Target, an HNH endonuclease from Alphaproteobacteria: MEYTTEVLDRAAGDLMTASLGNYVTVTEYGATKGVGPRQTRAILSHLGLLHEELEASKSGRSRVARRRITLDAVKAGLGKRLYPGKPGSYPFDVLSPEGQAWVDQRWDEAAKSIKAKIVANPMSMQAKADLDRFKASRGSEVSTQMEVCFLCDHFPDLPQVDICRITGASPRMVSLYVNTRADQIRAWKAWRAKPLPMTNASAFGQTSSTP

Starting nanobody (VHH), numbered sequentially along the chain: EVQLVESGGGLVQPGGSLRLSCAASGFSLSSGYSIHWVRRAPGKGEELVARINAFFGVTYYADSVKGRFTISADISKNTAYLQMNSLRVEDTAVYYCARENVEDRGGRYYLYYDHWGQGTLVTVSS

Computed backbone of the complex, before any changes:
Amino acid sequence: MEYTTEVLDRAAGDLMTASLGNYVTVTEYGATKGVGPRQTRAILSHLGLLHEELEASKSGRSRVARRRITLDAVKAGLGKRLYPGKPGSYPFDVLSPEGQAWVDQRWDEAAKSIKAKIVANPMSMQAKADLDRFKASRGSEVSTQMEVCFLCDHFPDLPQVDICRITGASPRMVSLYVNTRADQIRAWKAWRAKPLPMTNASAFGQTSSTP
Amino acid sequence: EVQLVESGGGLVQPGGSLRLSCAASGFSLSSGYSIHWVRRAPGKGEELVARINAFFGVTYYADSVKGRFTISADISKNTAYLQMNSLRVEDTAVYYCARENVEDRGGRYYLYYDHWGQGTLVTVSS
């Protein structure tokens, strides 16, 4: 996809649009590797190109964690942050041709390293296997939140770092979903523990068949 | 103190070659900063010629010099080089070595040159 950037025309005092040419988004790059956006960002974060930041949500009322290209990667010319300026458009990251080549040389080893860390822990290996079977049985796409909830429910001792590796989700999103699930369980336990309304039982031959 | 000192400029005929040097001090070329060669010809603005980041092993060349110019770095001498081959009259300029930095303002990144050398004149003339 062709992307553009703004360039100051000093003679006219205007901003001008210039094409970047062979730049690709993180998602477009991952597609060339047959990998979805979440795992692509996990691998690029492992390589140090992306880091987690808090950004305003679409509504502007909350902050969300996003994996964004690092200052060091931009300094190196591996990519850019783009700021489209249109209503409803949000900043996004692109890789330069040099950045794509740099990642190409390191992609397989980074992906292998993440997989090796999963299989080195028997609990993580089993959790990955069980999650994969769960996803295969559903017939529809499983959300990141459903994946994290599944792992919390069936592997309560699984460290959050391993949940990140297994799901490809960022640390802050995993923490959010783990805490949300814990709150749900506490609320359910509190509801289940409520005393039932006392029914009137008959005293002295007045046996309550009433409620 | 960060300093950049260029050398190697001079007069050369079309088709000739020169090697420019940029000796850096006050920081290491392996510390993640990019070094740029920027040129300024009479009546023209600044043109990025080439860039190297020795930490990431990444280079860039302007289209006008691709295939003719090669940027490199010698970490042990803390020096960046620009090998200029097949020189043309339009390559005549003062060539500056500059260090690129990035400022983060609320998640928006601004690229700028925080240190410049004094420049070295390259004249390509028959």

All structures and effects below came from prediction, not measurement, and real binding may differ.

## Trial 1

G107M+R108V, in CDR3 of the starting template, was predicted to impair binding severely. The backbone of G107 had hydrogen-bonded to target R81 and Y83, and R108 had rested against Y83. The variant could not be placed reliably on the target, and the loss could not be assigned to either mutation alone.

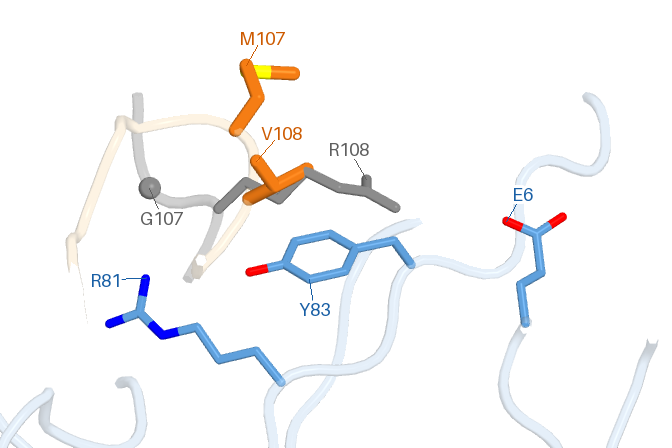
G107M+R108V laid onto the template's pose, with old side chains in gray, new ones in orange and target E6, R81 and Y83 in blue. Throughout, dashed lines are the polar contacts of just the one model drawn; the description keeps to bonds found in a majority of the models.

## Trial 2

With F55K+Y113E, computed binding went up, and the variant became the template. Neither aromatic residue had held a steady contact. K55 in CDR2 now formed a salt bridge with D72 on a target helix, while E113 in CDR3 just reached target R10. Complementary charges plausibly helped, although the pose also shifted, bringing binder F56 against target G48 and A73 and taking binder Y33 off target K75.

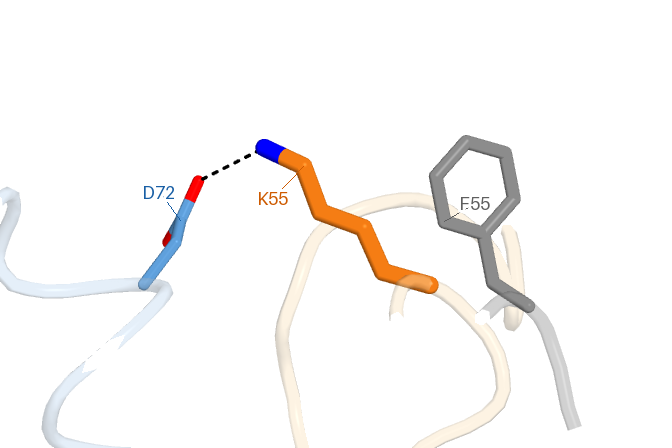
F55K beside target D72.

## Trial 3

Predicted affinity was far lower for N101E+R108Y in CDR3. In the template, N101 had only grazed target K75, but R108 had formed a salt bridge with E6 on a target strand. No dependable pose emerged. Tyrosine cannot supply that charge pair, a possible cause that was not separated from the effect of N101E.

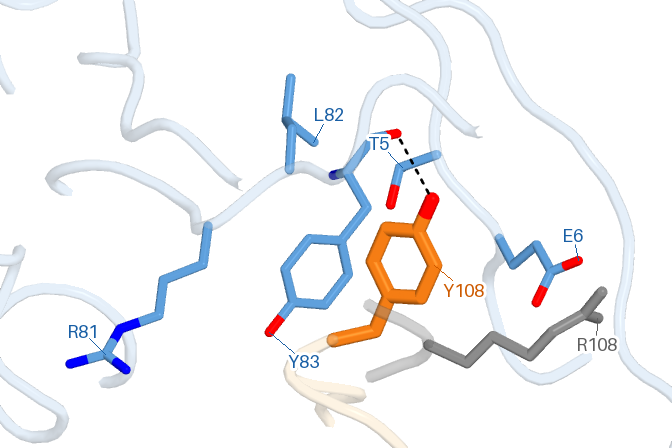
R108Y with target T5, E6, R81, L82 and Y83.

## Trial 4

L111E was expected to enhance affinity and was carried forward. This CDR3 leucine had only brushed target L8 and R10, whereas the glutamate formed a salt bridge with K80 on a target strand. An underused hydrophobic side chain had apparently been exchanged for one that matched a basic part of the surface.

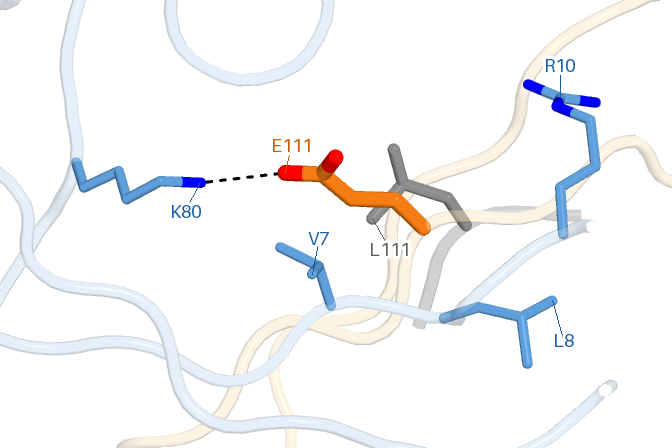
L111E with target V7, L8, R10 and K80.

## Trial 5

The modelled interaction got weaker with S34G in CDR1. The serine had hydrogen-bonded to the backbone of target K75, and glycine kept no steady contact. Removal of the hydroxyl, and with it a tie to the helix, was the likely cost.

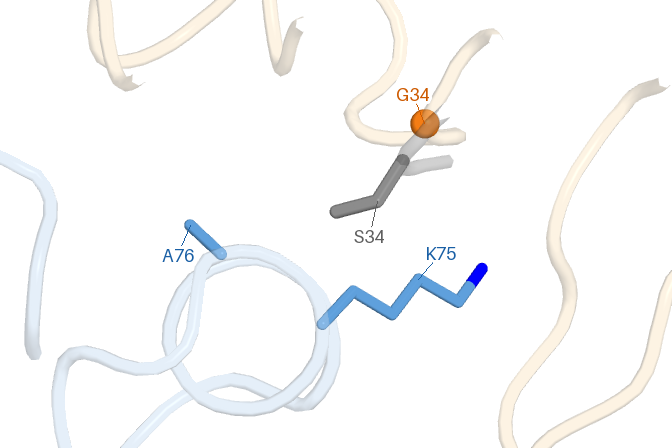
S34G near target K75 and A76.

## Trial 6

G32L+E111Y was expected to reduce affinity. L32 in CDR1 packed against target D72 and K75, which glycine had hardly reached, and Y111 lay against target V74 and K80 in place of the K80 salt bridge. The pose moved, and binder K55 also lost its bridge to D72. The added packing seemed not to repay the lost charge pairs.

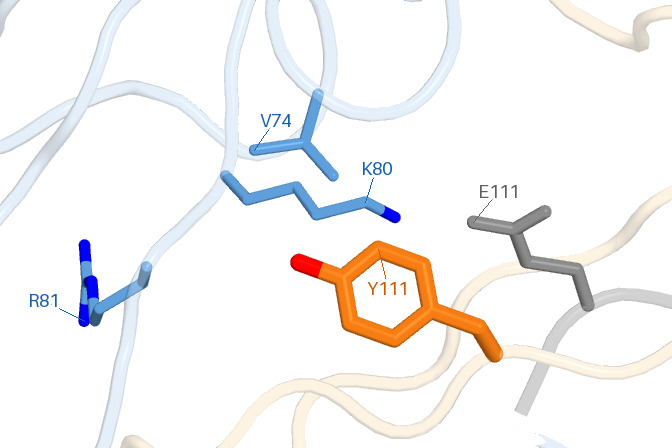
E111Y with target V74, K80 and R81.

## Trial 7

Computed binding went down sharply with N53M+V102W. M53 in CDR2 kept the contact with target A76 and added D72, while W102 in CDR3 kept target K75 and added V74. However, the hydrogen bonds from binder S34 to target K75 and from binder D104 to target Y83 disappeared. Extra bulk against the helix may have disturbed the polar contacts.

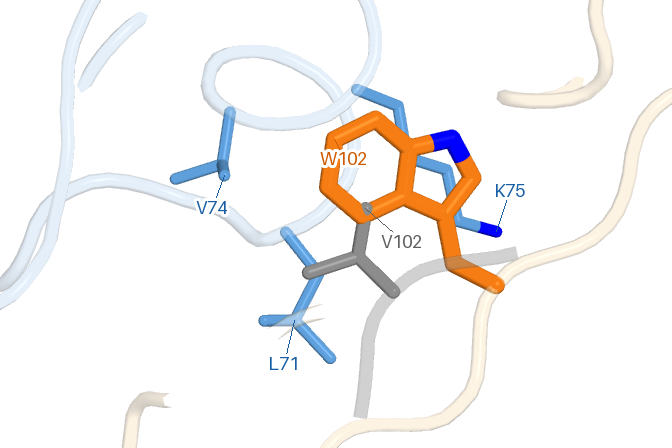
V102W with target L71, V74 and K75.

## Trial 8

For S34Q, predicted affinity was lower. Glutamine only skimmed target K75 and A76, without the serine's hydrogen bond to the K75 backbone. Although an amide can donate such a bond, this side chain was probably too long to line up with the same partner.

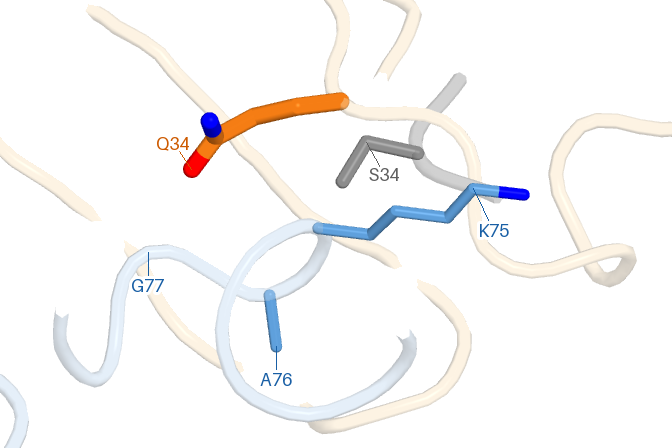
S34Q near target K75, A76 and G77.

## Trial 9

V58D in CDR2 made the modelled interaction much weaker. The valine had packed against target L78, and the variant had no trustworthy placement. A carboxylate is costly to strip of water, so it was probably a poor partner for this nonpolar spot.

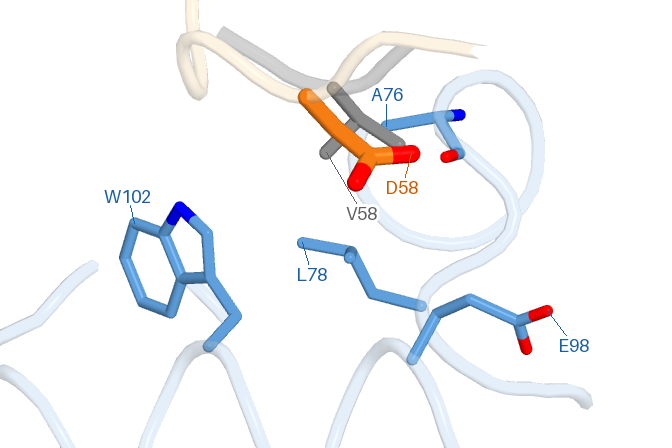
V58D with target A76, L78, E98 and W102.

## Trial 10

N101E+E113L left computed binding about the same, and the template was kept. E101 turned a faint contact with target K75 into a salt bridge, while L113 gave up the bridge that E113 had been making to target R10. The pose shifted, and the gain and loss may have cancelled. That N101E was tolerated here cast suspicion on R108Y in trial 3, though the backgrounds differed.

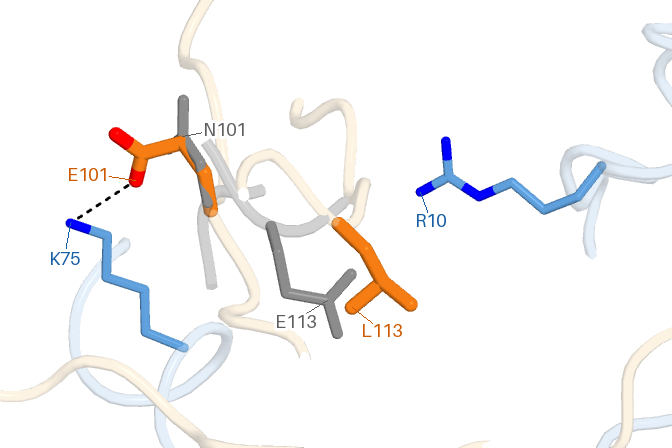
N101E+E113L with target R10 and K75.

## Trial 11

N53D+G106Y was expected to reduce affinity greatly. N53 had sat against target A76, and G106 in CDR3 had scarcely met target Y83. The variant's pose was too uncertain to give contacts. A new negative charge near target D72 or a loss of loop flexibility could have been responsible.

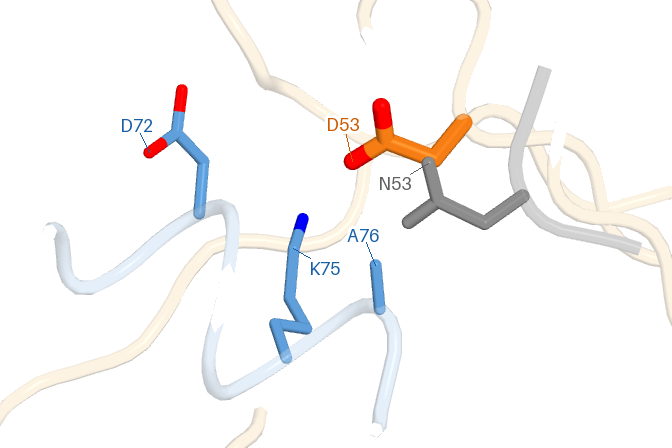
N53D near target D72, K75 and A76.

## Trial 12

Predicted affinity was much lower with S34I, and no reliable pose remained. Isoleucine has no hydroxyl to bond to the backbone of target K75, and its branched side chain may have crowded the helix. Together with glycine and glutamine, it pointed to a need for a small hydrogen-bond donor here.

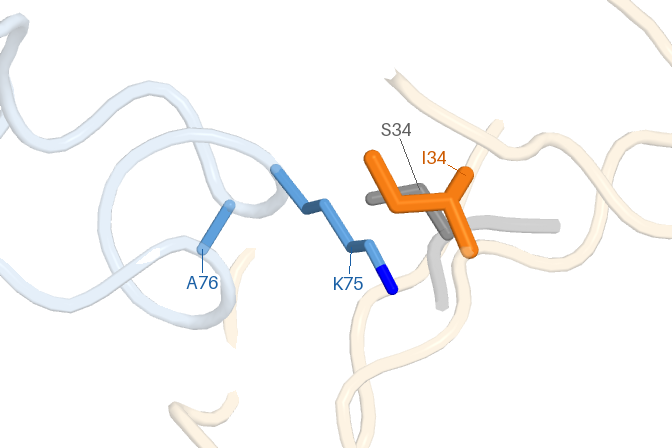
S34I beside target K75 and A76.

## Trial 13

With K55L+G107S+Y109F, the modelled interaction was essentially unchanged, so the template stayed. L55 still packed against target D72 but lost the salt bridge, and S107, like glycine, only grazed target Y83. Y109 in CDR3 had contacted target V74 and K80 and hydrogen-bonded to the R81 backbone. F109 lay against target L71, V74 and R81, with its own backbone bonded to Y83. New packing, including binder V58 against target W102, may have offset the lost polar contacts.

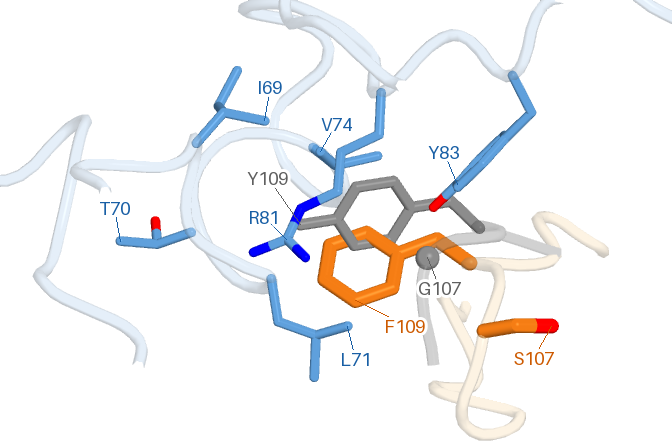
Y109F+G107S, with the old binder laid onto the new pose, near target I69, T70, L71, V74, R81 and Y83.

## Trial 14

G107L was predicted to have little effect on binding and was not retained. The glycine's marginal contact with target Y83 vanished, and leucine found no steady partner. The position apparently had room for a side chain without rewarding it, which hinted that R108V had mattered more in trial 1, albeit on an earlier template.

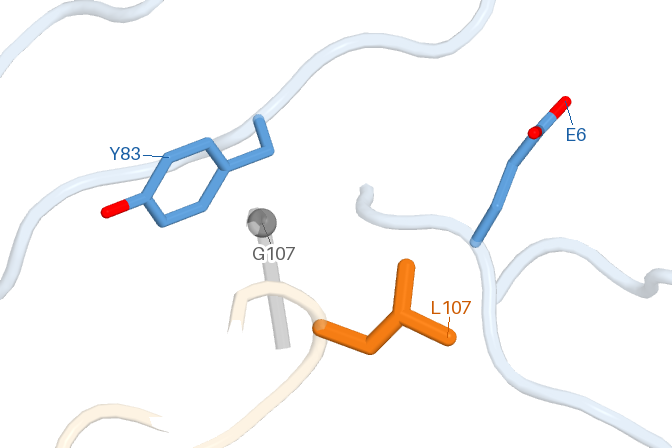
G107L with target E6 and Y83.

## Trial 15

Computed binding went down steeply for F56K+Y109D. F56 in CDR2 had nestled among target G48, L49, D72, A73, A76, L78 and W102, with a backbone hydrogen bond to W102. Y109 had covered target V74 and K80 and bonded to the R81 backbone. No credible pose remained, probably because charged groups could not replace the broad packing of the rings, though neither mutation was tested alone.

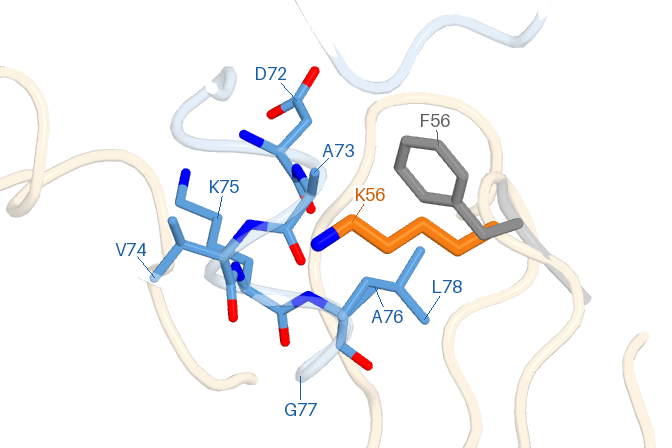
F56K laid onto the template's pose, with target residues D72 through L78.

## Trial 16

V58K was predicted to impair binding heavily. The valine had touched target L78, whereas the lysine variant could not be positioned with confidence. Since aspartate had fared similarly, the likelier problem was the loss of a compact hydrophobic side chain, whatever the sign of the charge.

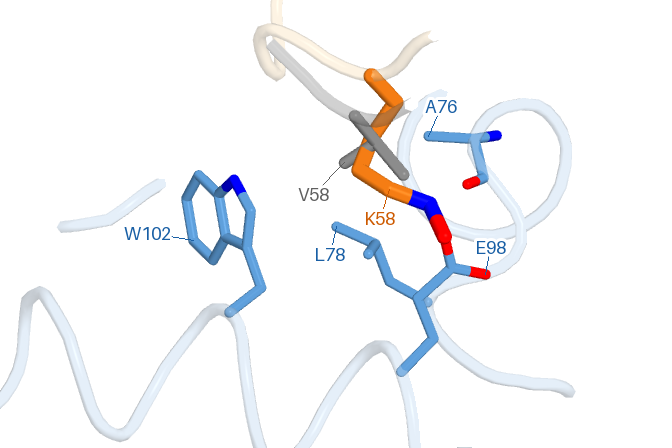
V58K with target A76, L78, E98 and W102.

## Trial 17

N53Y lowered predicted affinity. The tyrosine kept the contact with target A76, added packing against D72 and K75, and hydrogen-bonded to D72, while binder D104 lost its bond to target Y83. These mostly richer contacts did not explain the decline.

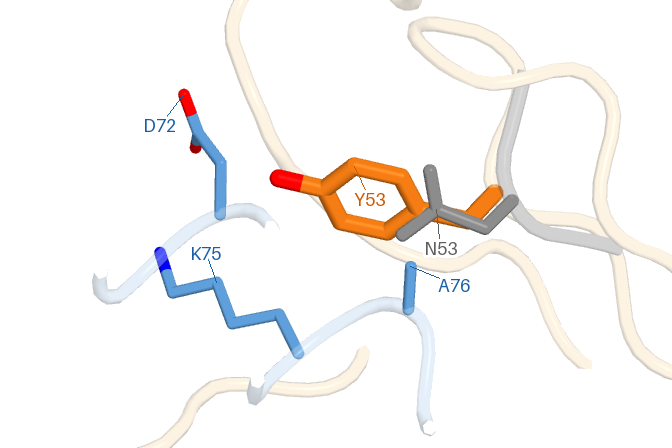
N53Y with target D72, K75 and A76.

## Trial 18

The modelled interaction got stronger with S31M+F56Y+E100L, which became the template. L100 in CDR3 packed against target K75, which the glutamate had barely reached, while M31 in CDR1 lost the serine's faint contact with target D72. Y56 retained target D72, A76, L78 and W102, including the backbone hydrogen bond, but left G48, L49 and A73. Binder R51 gained target G77, and binder V58 gained target E98 and W102. Better packing along the helices, including the aliphatic part of K75, may have helped, but no single mutation could be credited.

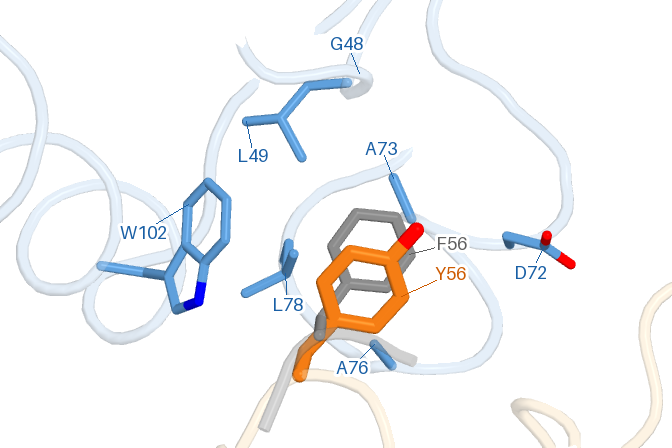
F56Y with target G48, L49, D72, A73, A76, L78 and W102.

## Best design and target preferences

The top-ranked design carried S31M+F55K+F56Y+E100L+L111E+Y113E. Its predicted affinity was far higher than that of the start, and its interface was modelled with moderate confidence.

Final sequence: EVQLVESGGGLVQPGGSLRLSCAASGFSLSMGYSIHWVRRAPGKGEELVARINAKYGVTYYADSVKGRFTISADISKNTAYLQMNSLRVEDTAVYYCARLNVEDRGGRYYEYEDHWGQGTLVTVSS

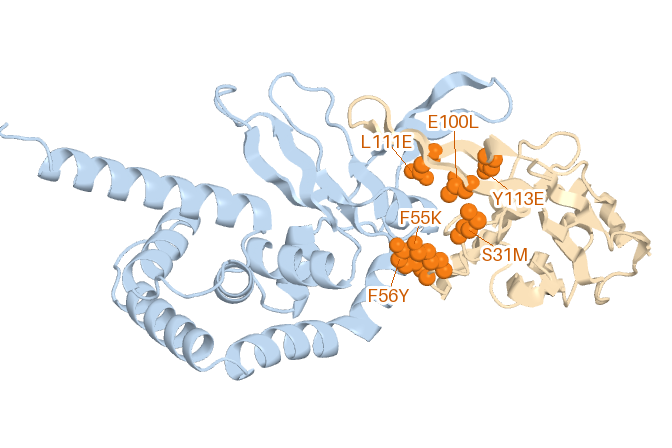
The whole final complex, with the target in pale blue, the binder in pale orange and side chains that differ from the start as orange spheres.

The predictions favored a binder that covered the target helix from L71 to A76 and the surfaces on either side. On one side, an aromatic ring at binder position 56 and a compact hydrophobic residue at 58 met target L78 and W102. On the other, an aromatic ring at binder position 109 lay against target L71, V74 and R81. Phenylalanine and tyrosine both appeared acceptable at 56 and 109, though only in combined mutations. Along the helix, serine was preferred at binder position 34 for its bond to the target K75 backbone, binder N53 fitted against target A76, and nonpolar binder L100 and V102 covered K75.

Around this core, the predictions favored matched charges: binder E111 with target K80 most clearly, then binder K55 with target D72 and binder E113 with target R10. Binder R108 seemed worth keeping, since both variants that replaced it fared far worse. The predictions disfavored either charge at binder position 58, charges replacing both rings at 56 and 109, and every tested replacement of S34 or N53. Added bulk against the helix was no guarantee of higher predicted affinity, particularly where it displaced a hydrogen bond or salt bridge.